# Designing a minibinder for a luciferase-like domain

The target is a luciferase-like domain-containing protein from Corynebacterium variabile.

Target sequence: MFTLGSSGNSAGFAGQLGIGYAFAGFINPRAAKAALRSYRESFTATPFGPGTPQIILALNIVAAPTEEEALTLTWPNRAMWADLRAGKPGPVPLLADAASSLSQEQKDIPVHVEGLMLPQCLAGTPDSLRGQLRPFAEKFGVTEIMVQDALNDPELRSRSRALIAEALAGL

Starting binder: MRRRRFGDLEVFSNISIKLDGRIYVALVVELKNGEVLVFRTEIDSPEDAEEAIRRLIERVLRR

This is the structural model for those sequences.
Amino acid sequence: MFTLGSSGNSAGFAGQLGIGYAFAGFINPRAAKAALRSYRESFTATPFGPGTPQIILALNIVAAPTEEEALTLTWPNRAMWADLRAGKPGPVPLLADAASSLSQEQKDIPVHVEGLMLPQCLAGTPDSLRGQLRPFAEKFGVTEIMVQDALNDPELRSRSRALIAEALAGL
Amino acid sequence: MRRRRFGDLEVFSNISIKLDGRIYVALVVELKNGEVLVFRTEIDSPEDAEEAIRRLIERVLRR
């Protein structure tokens, strides 16, 4: 059993109940460090849970064979969120439509973890993603990544997911 | 990610990956009281995800 949350309050609750915690990094990436710390600090083994801390980190995350391509795969998700924030909710656009609608500034928004601070969307090669996610596994005991990729092309989506699995297998 | 409504339930499907590289499909069911239930089944490769999600929905939601 897991509680899904994006704040320190939900993390403390999950820890006190001794259940798993899923952090919604795609909603509130800036709160990840504090929430994961709160869950681990509050964790008590109970009959309701697995007896040990269990952490899912849910991310907007994509992978590609090169860093340049991985960056471009973030654009459909960025375009969707930009439209939502502008009051224009809709389906995830195709890559080509996102590429034409985003400004260069939006295309170049950072996609890497820095100082345990999650970006809105994480992207990279398998080696890059492994290096970025290793501190979350080692410091916070993250055991699982839930993948939100916003890729409508089934081949790109399958490739991205396989590369993420490759990255995680090397941890 | 695909979000669907089944009566009073909001349901969406996702893929999740353990740090040993094992791949799962996840069905996330949000209840009206704010509780979230996560159902998972292991798959061999990402290409299996759509069929595995379909089967998981049938098993959990009795379609």

All structures and outcomes here are computed predictions, not laboratory measurements.

## The binder's second strand and its neighbors

Variant 1. In the binder's second strand, I15 contacts target V147 and R161, and I17 contacts target I164, A165 and L168. What does I15->Y + I17->V do?

Result: Predicted binding is reduced, and no reliable pose emerges. Tyrosine may crowd the interface, but the two mutations cannot be separated here.

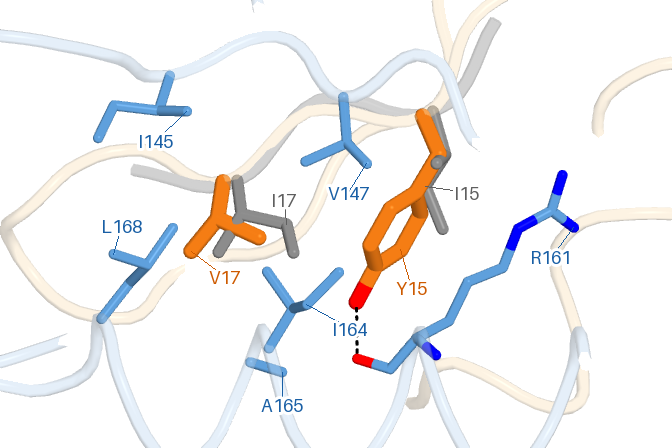
I15->Y + I17->V near target V147, R161 and L168, with old side chains gray, new ones orange and target residues blue. Here and below, any dashes link polar atoms that lie close in one sampled model; some don't hold up in repeat predictions, and the text doesn't count them.

Variant 2. E47, in the binder's helix, only grazes target S158. How does E47->R fare?

Result: Predicted affinity is higher, and this becomes the current lead. R47 merely brushes target E155 and S158, which hardly explains the gain. Elsewhere, binder V36 adds a backbone hydrogen bond to target F2.

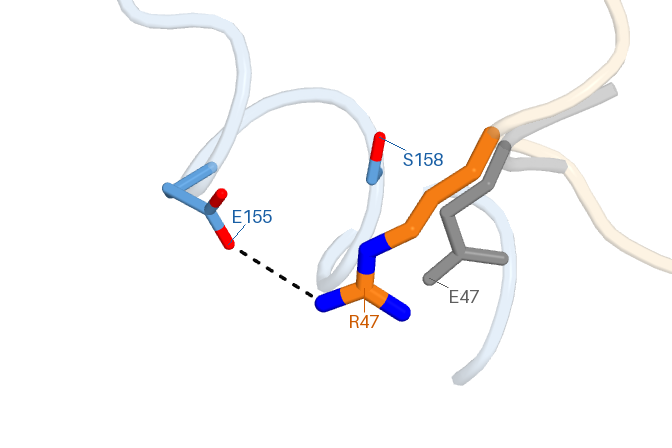
E47->R beside target E155 and S158.

Variant 3. Binder I23, in the third strand, touches target A165, while E35, in the fourth, touches target M1. What follows from I23->Y + E35->Y?

Result: The variant is predicted to bind more weakly. Y23 keeps target A165 and Y35 reaches target F13, but binder E50 loses its salt bridge to target R157. The added bulk may displace the binder's helix.

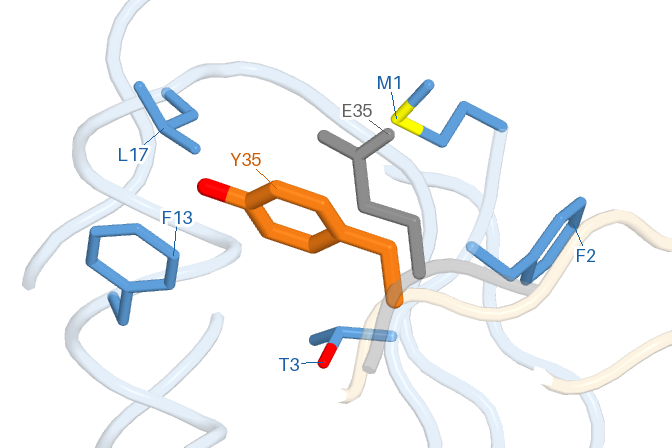
E35->Y near target M1, T3 and F13.

Variant 4. Binder N14, S16 and I17 hydrogen-bond to target V147, E144 and I145, respectively. What about N14->L + S16->I + I17->P?

Result: Predicted binding is greatly reduced, with no dependable pose. Proline lacks the backbone NH used in strand pairing, and the other replacements remove polar side chains, so any of them could contribute.

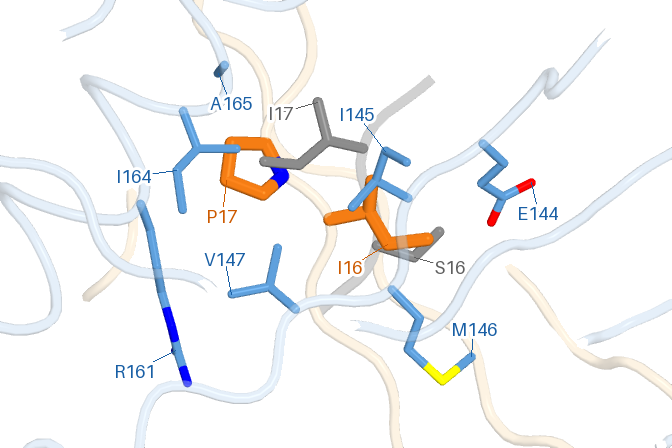
I17->P and S16->I near target E144, I145 and M146, with the variant laid onto the earlier pose.

## The loop and the fourth strand

Variant 5. Binder L19, in the loop after the second strand, nestles against target A137, V142, T143, L168 and L171. L37, in the fourth strand, has no lasting contact. What does L19->F + L37->F do?

Result: The pair is predicted to stabilize the complex greatly and joins R47 in the current lead. F19 trades target A137 for E144 and I145, F37 meets target T3, and binder V36 makes backbone hydrogen bonds to target T3 and L4. Fuller hydrophobic packing and longer strand pairing are plausible causes.

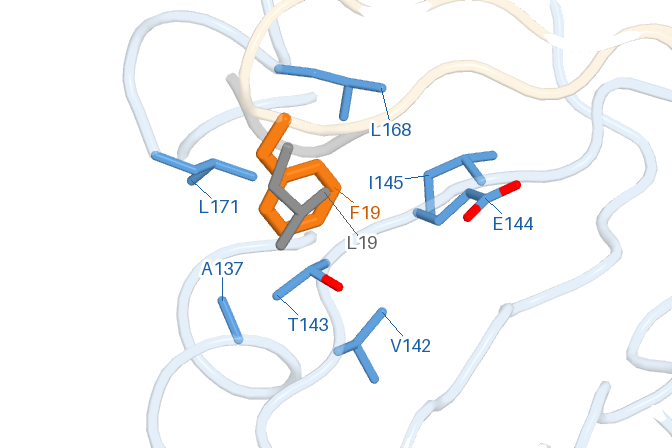
L19->F among target V142, I145, L168 and L171.

Variant 6. Binder Y24 skims target E144, F37 touches target T3, and V38 lies against target F2, L4 and M146. How does Y24->R + F37->M + V38->A fare?

Result: Predicted affinity is much lower, and the pose moves. R24 forms a salt bridge with target E144, but M37 and A38 hold no stable contacts. The lost fourth-strand packing probably outweighs the new charge pair.

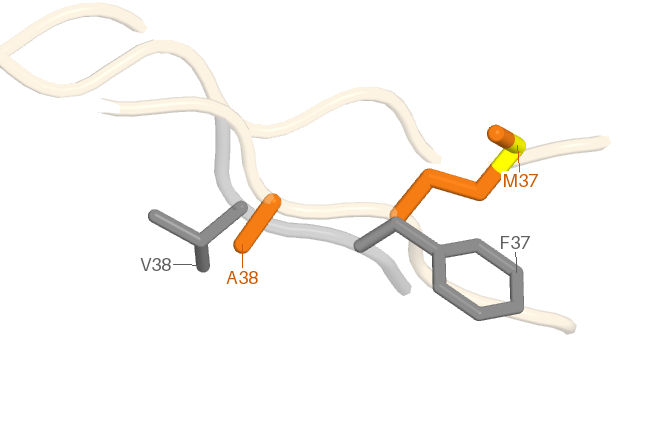
V38->A and F37->M, with the old binder laid onto the new pose and no target residue close enough to draw.

Variant 7. Binder F12, in the second strand, rests on target F26, and F37 on target T3. What happens with F12->H + F37->S?

Result: The variant is predicted to bind far more weakly. H12 has no persistent contact, and S37 only grazes target F2. Both replacements are more polar, which likely costs hydrophobic packing.

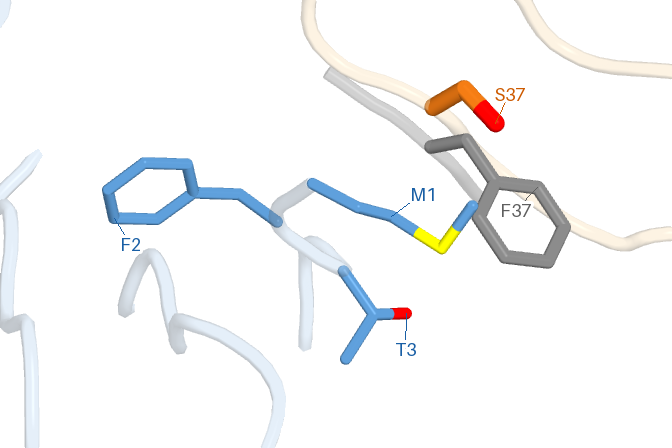
F37->S near target M1, F2 and T3.

Variant 8. Binder F12 contacts target F26, while I17 contacts target A165 and L168. What is the effect of F12->M + I17->L?

Result: Predicted binding is essentially unchanged, and the current lead stays. L17 keeps both contacts and adds target I164, while M12 just brushes target Q148. The F12 ring therefore seems dispensable, pointing toward F37->S as the costlier mutation in variant 7.

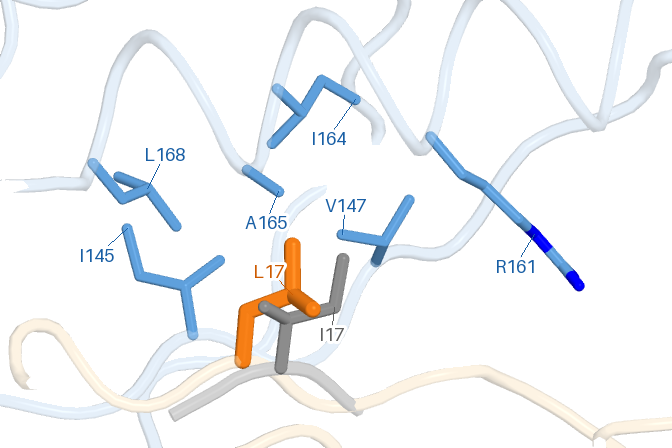
I17->L near target I164, A165 and L168.

## Around target E144

Variant 9. Binder K18, in the second strand, lies against target E144. What does the charge reversal K18->D do?

Result: It is predicted to be neutral and is not kept. D18 still touches target E144. Lysine makes no salt bridge there, which may explain why charge matters little.

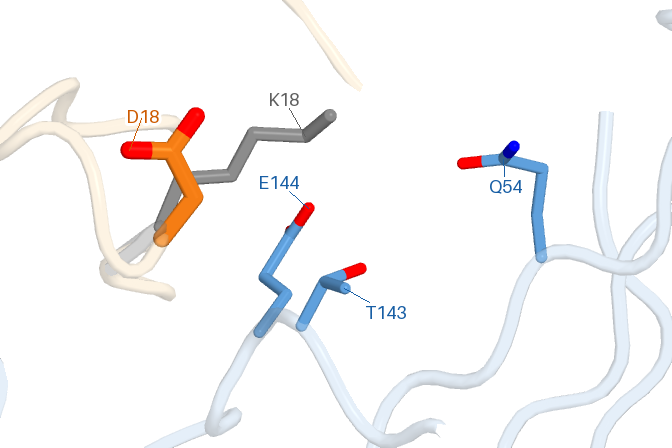
K18->D near target T143 and E144.

Variant 10. Binder I17 touches target A165 and L168, and F19 sits among target V142 to I145, L168 and L171. How does I17->W + F19->Y fare?

Result: Predicted affinity falls sharply. W17 reaches more target residues, but Y19 loses target E144, I145 and L168, along with the backbone bond to T143, bonding instead to V142 and G170. The larger pair may not fit this shared hydrophobic surface.

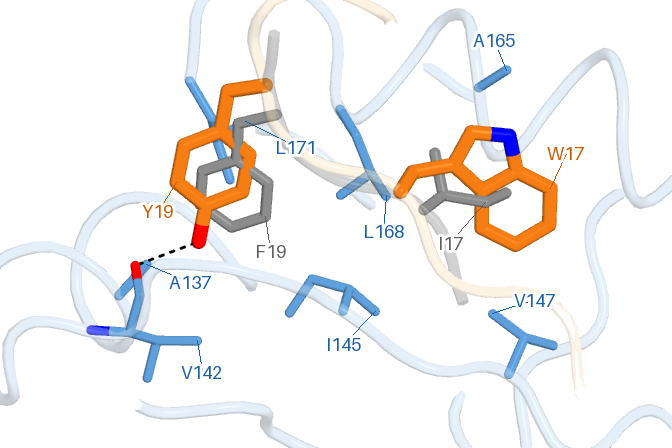
F19->Y and I17->W near target V142, I145 and L168.

Variant 11. Binder F37 touches target T3, F39 skims target M1, and R40 contacts target F2 and forms a salt bridge with E144. What about F37->I + F39->E + R40->M?

Result: The set is predicted to be strongly deleterious, and no trustworthy pose is found. Removing two rings and a salt bridge could each do harm, as could adding a negative charge.

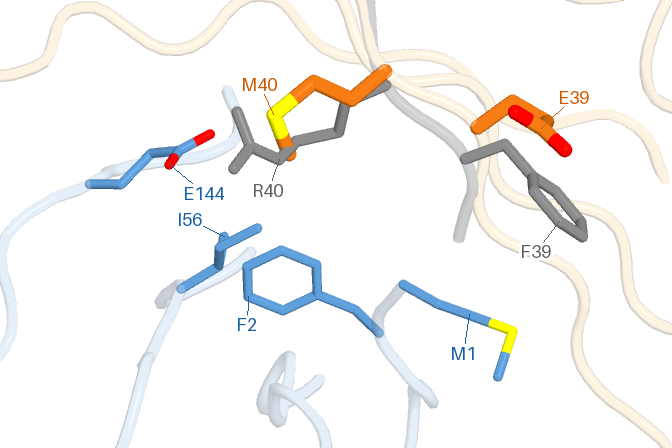
R40->M and F39->E near target M1, F2 and E144, with the variant laid onto the earlier pose.

Variant 12. Binder I17 pairs its backbone with target I145 and touches A165 and L168. What does I17->V do alone?

Result: Predicted affinity is about the same, so I17 stays. V17 preserves all these contacts, suggesting that a slightly smaller aliphatic side chain suffices. This implicates I15->Y in variant 1, although the lead has since changed.

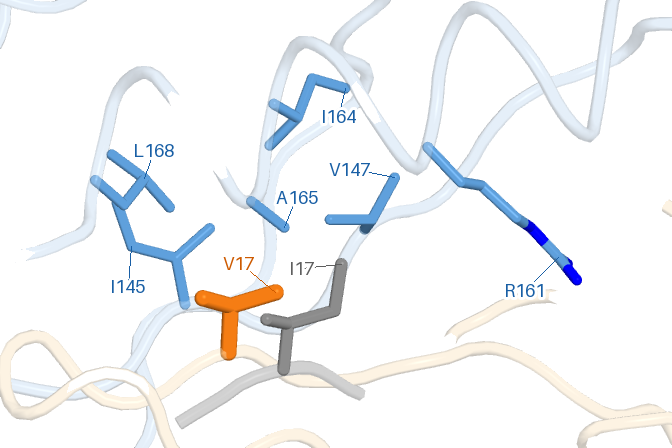
I17->V near target I145, A165 and L168.

Variant 13. Binder A26, in the third strand, lightly touches target M146. How does A26->K fare?

Result: It is predicted to destabilize the complex severely. K26 forms a salt bridge with target E144, but the binder shifts, and its V28 loses target M146. There is probably too little room for a long, charged side chain.

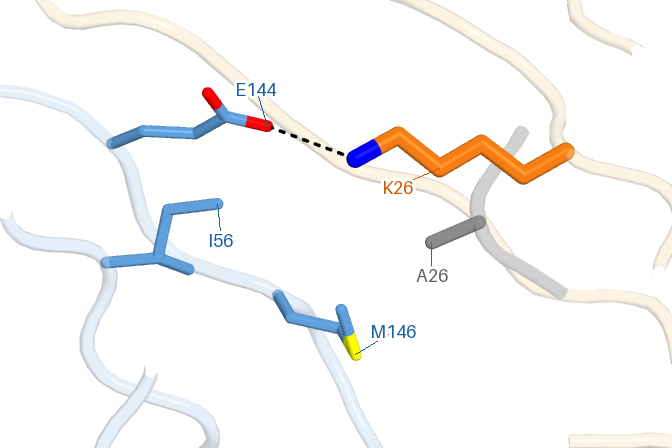
A26->K near target I56, E144 and M146.

## The two paired edges and the helices

Variant 14. Binder I15 leans on target R161, and V36 on target L4. What follows from I15->D + V36->K?

Result: Predicted binding is much reduced. D15 makes a salt bridge with target R161 and K36 keeps valine's contacts, but binder V28 loses target M146 and V38 loses target L4. Placing charges at these nonpolar positions may cost more than the bridge returns.

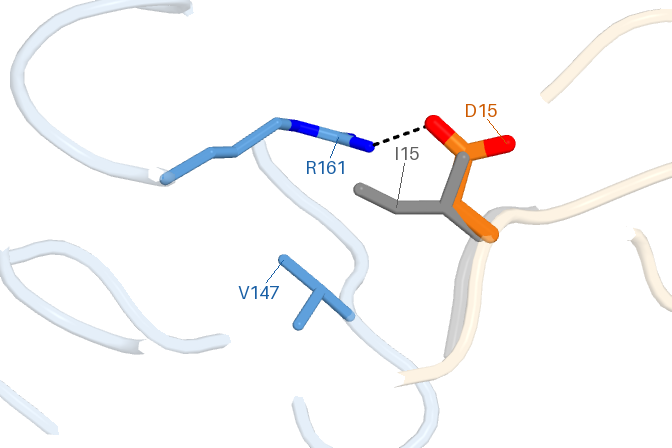
I15->D beside target V147 and R161.

Variant 15. Binder I15 contacts target R161, and I17 contacts target A165 and L168. What does I15->L + I17->S do?

Result: The variant is predicted to bind much more weakly. Both backbone bonds survive, but L15 loses target R161 and S17 loses target A165. Strand pairing apparently needs side-chain packing to support it.

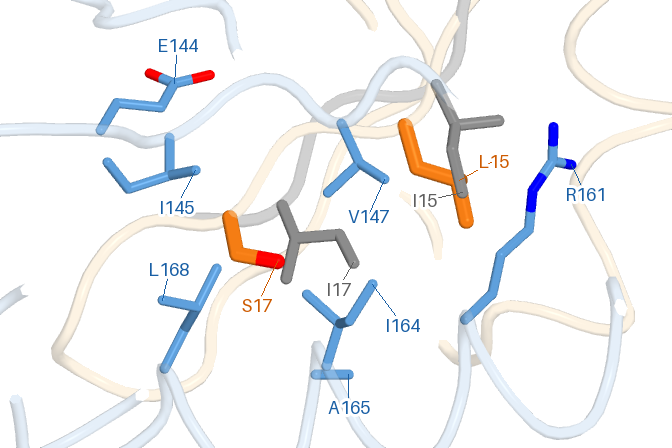
I17->S and I15->L near target R161, A165 and L168.

Variant 16. Binder F19 contacts target V142 to I145, L168 and L171. What is the effect of F19->I?

Result: Predicted affinity is far lower. I19 retains target V142, T143 and L171 but loses E144, I145 and L168. This single mutation shows that position 19 matters, probably because the ring fills space that isoleucine cannot.

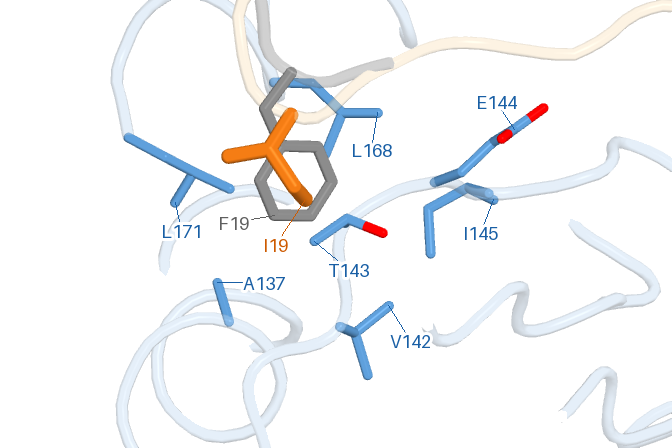
F19->I among target V142, I145, L168 and L171.

Variant 17. Binder M1 touches target Q148, and I15 touches target R161. How does M1->D + I15->V fare?

Result: The pair is predicted to be highly deleterious. V15 keeps isoleucine's contacts, whereas D1 makes no lasting ones, and binder V28 and V38 lose some packing. Losing methionine may be responsible, but neither mutation is tested alone.

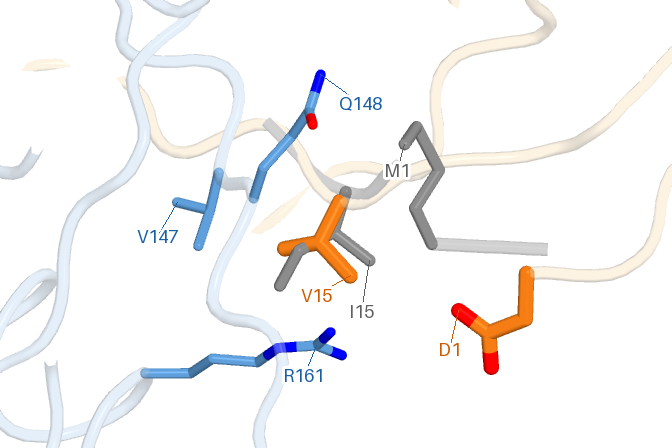
I15->V and M1->D near target V147, Q148 and R161.

Variant 18. Binder E35 and R47 have no steady contacts, while V36 bonds to target T3 and L4. What does E35->K + V36->T + R47->D do?

Result: Predicted binding is improved, making this the current lead. K35 meets target F13, T36 keeps valine's contacts, and D47 hydrogen-bonds to target S158. The new contacts may help, though no one mutation can be credited. Since both charges at position 47 appear in improved variants, no simple charge rule follows.

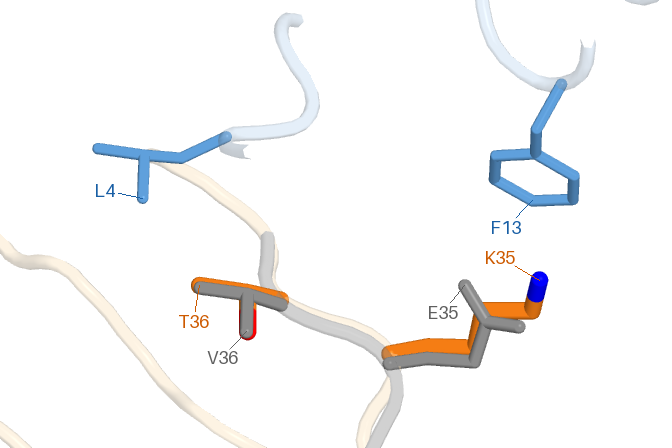
V36->T and E35->K near target L4 and F13.

## What the target wants

The best design is variant 18, predicted to bind far more tightly than the start. Relative to that start, it carries L19->F + E35->K + V36->T + L37->F + E47->D.

Final binder: MRRRRFGDLEVFSNISIKFDGRIYVALVVELKNGKTFVFRTEIDSPDDAEEAIRRLIERVLRR

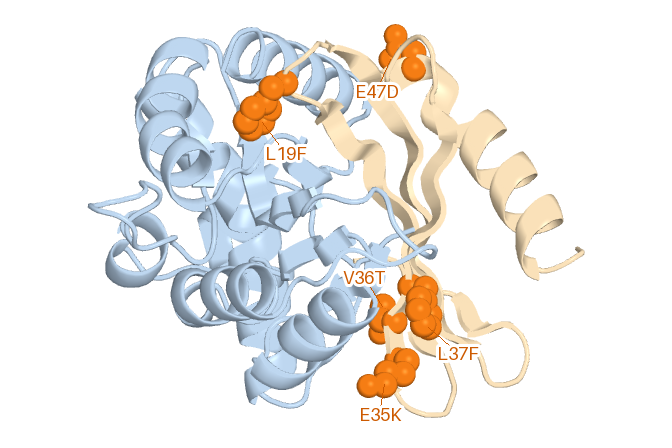
The final complex, with the target pale blue, the binder pale orange and side chains that differ from the start as orange spheres.

The predictions favor a binder that pairs with two target strands: binder 15, 17 and 19 along target T143 to V147, and binder 36 and 38 along target F2 to L4. The clearest side-chain preference is phenylalanine at binder 19, against target V142, I145, L168 and L171. Binder 17 suits isoleucine, valine or leucine, and 26 suits a small residue such as alanine. Combined mutations more tentatively favor keeping binder M1, I15, F37 and V38, with S16 and R40 as polar partners for target E144. Binder 12, 18 and 47 appear more tolerant.

The predictions argue against proline in the paired strand, stripping hydrophobic side chains from either edge, and enlarging 17 and 19 together. They also discourage gaining a salt bridge at the expense of packing: new bridges from binder 15, 24 and 26 all come with much lower predicted affinity.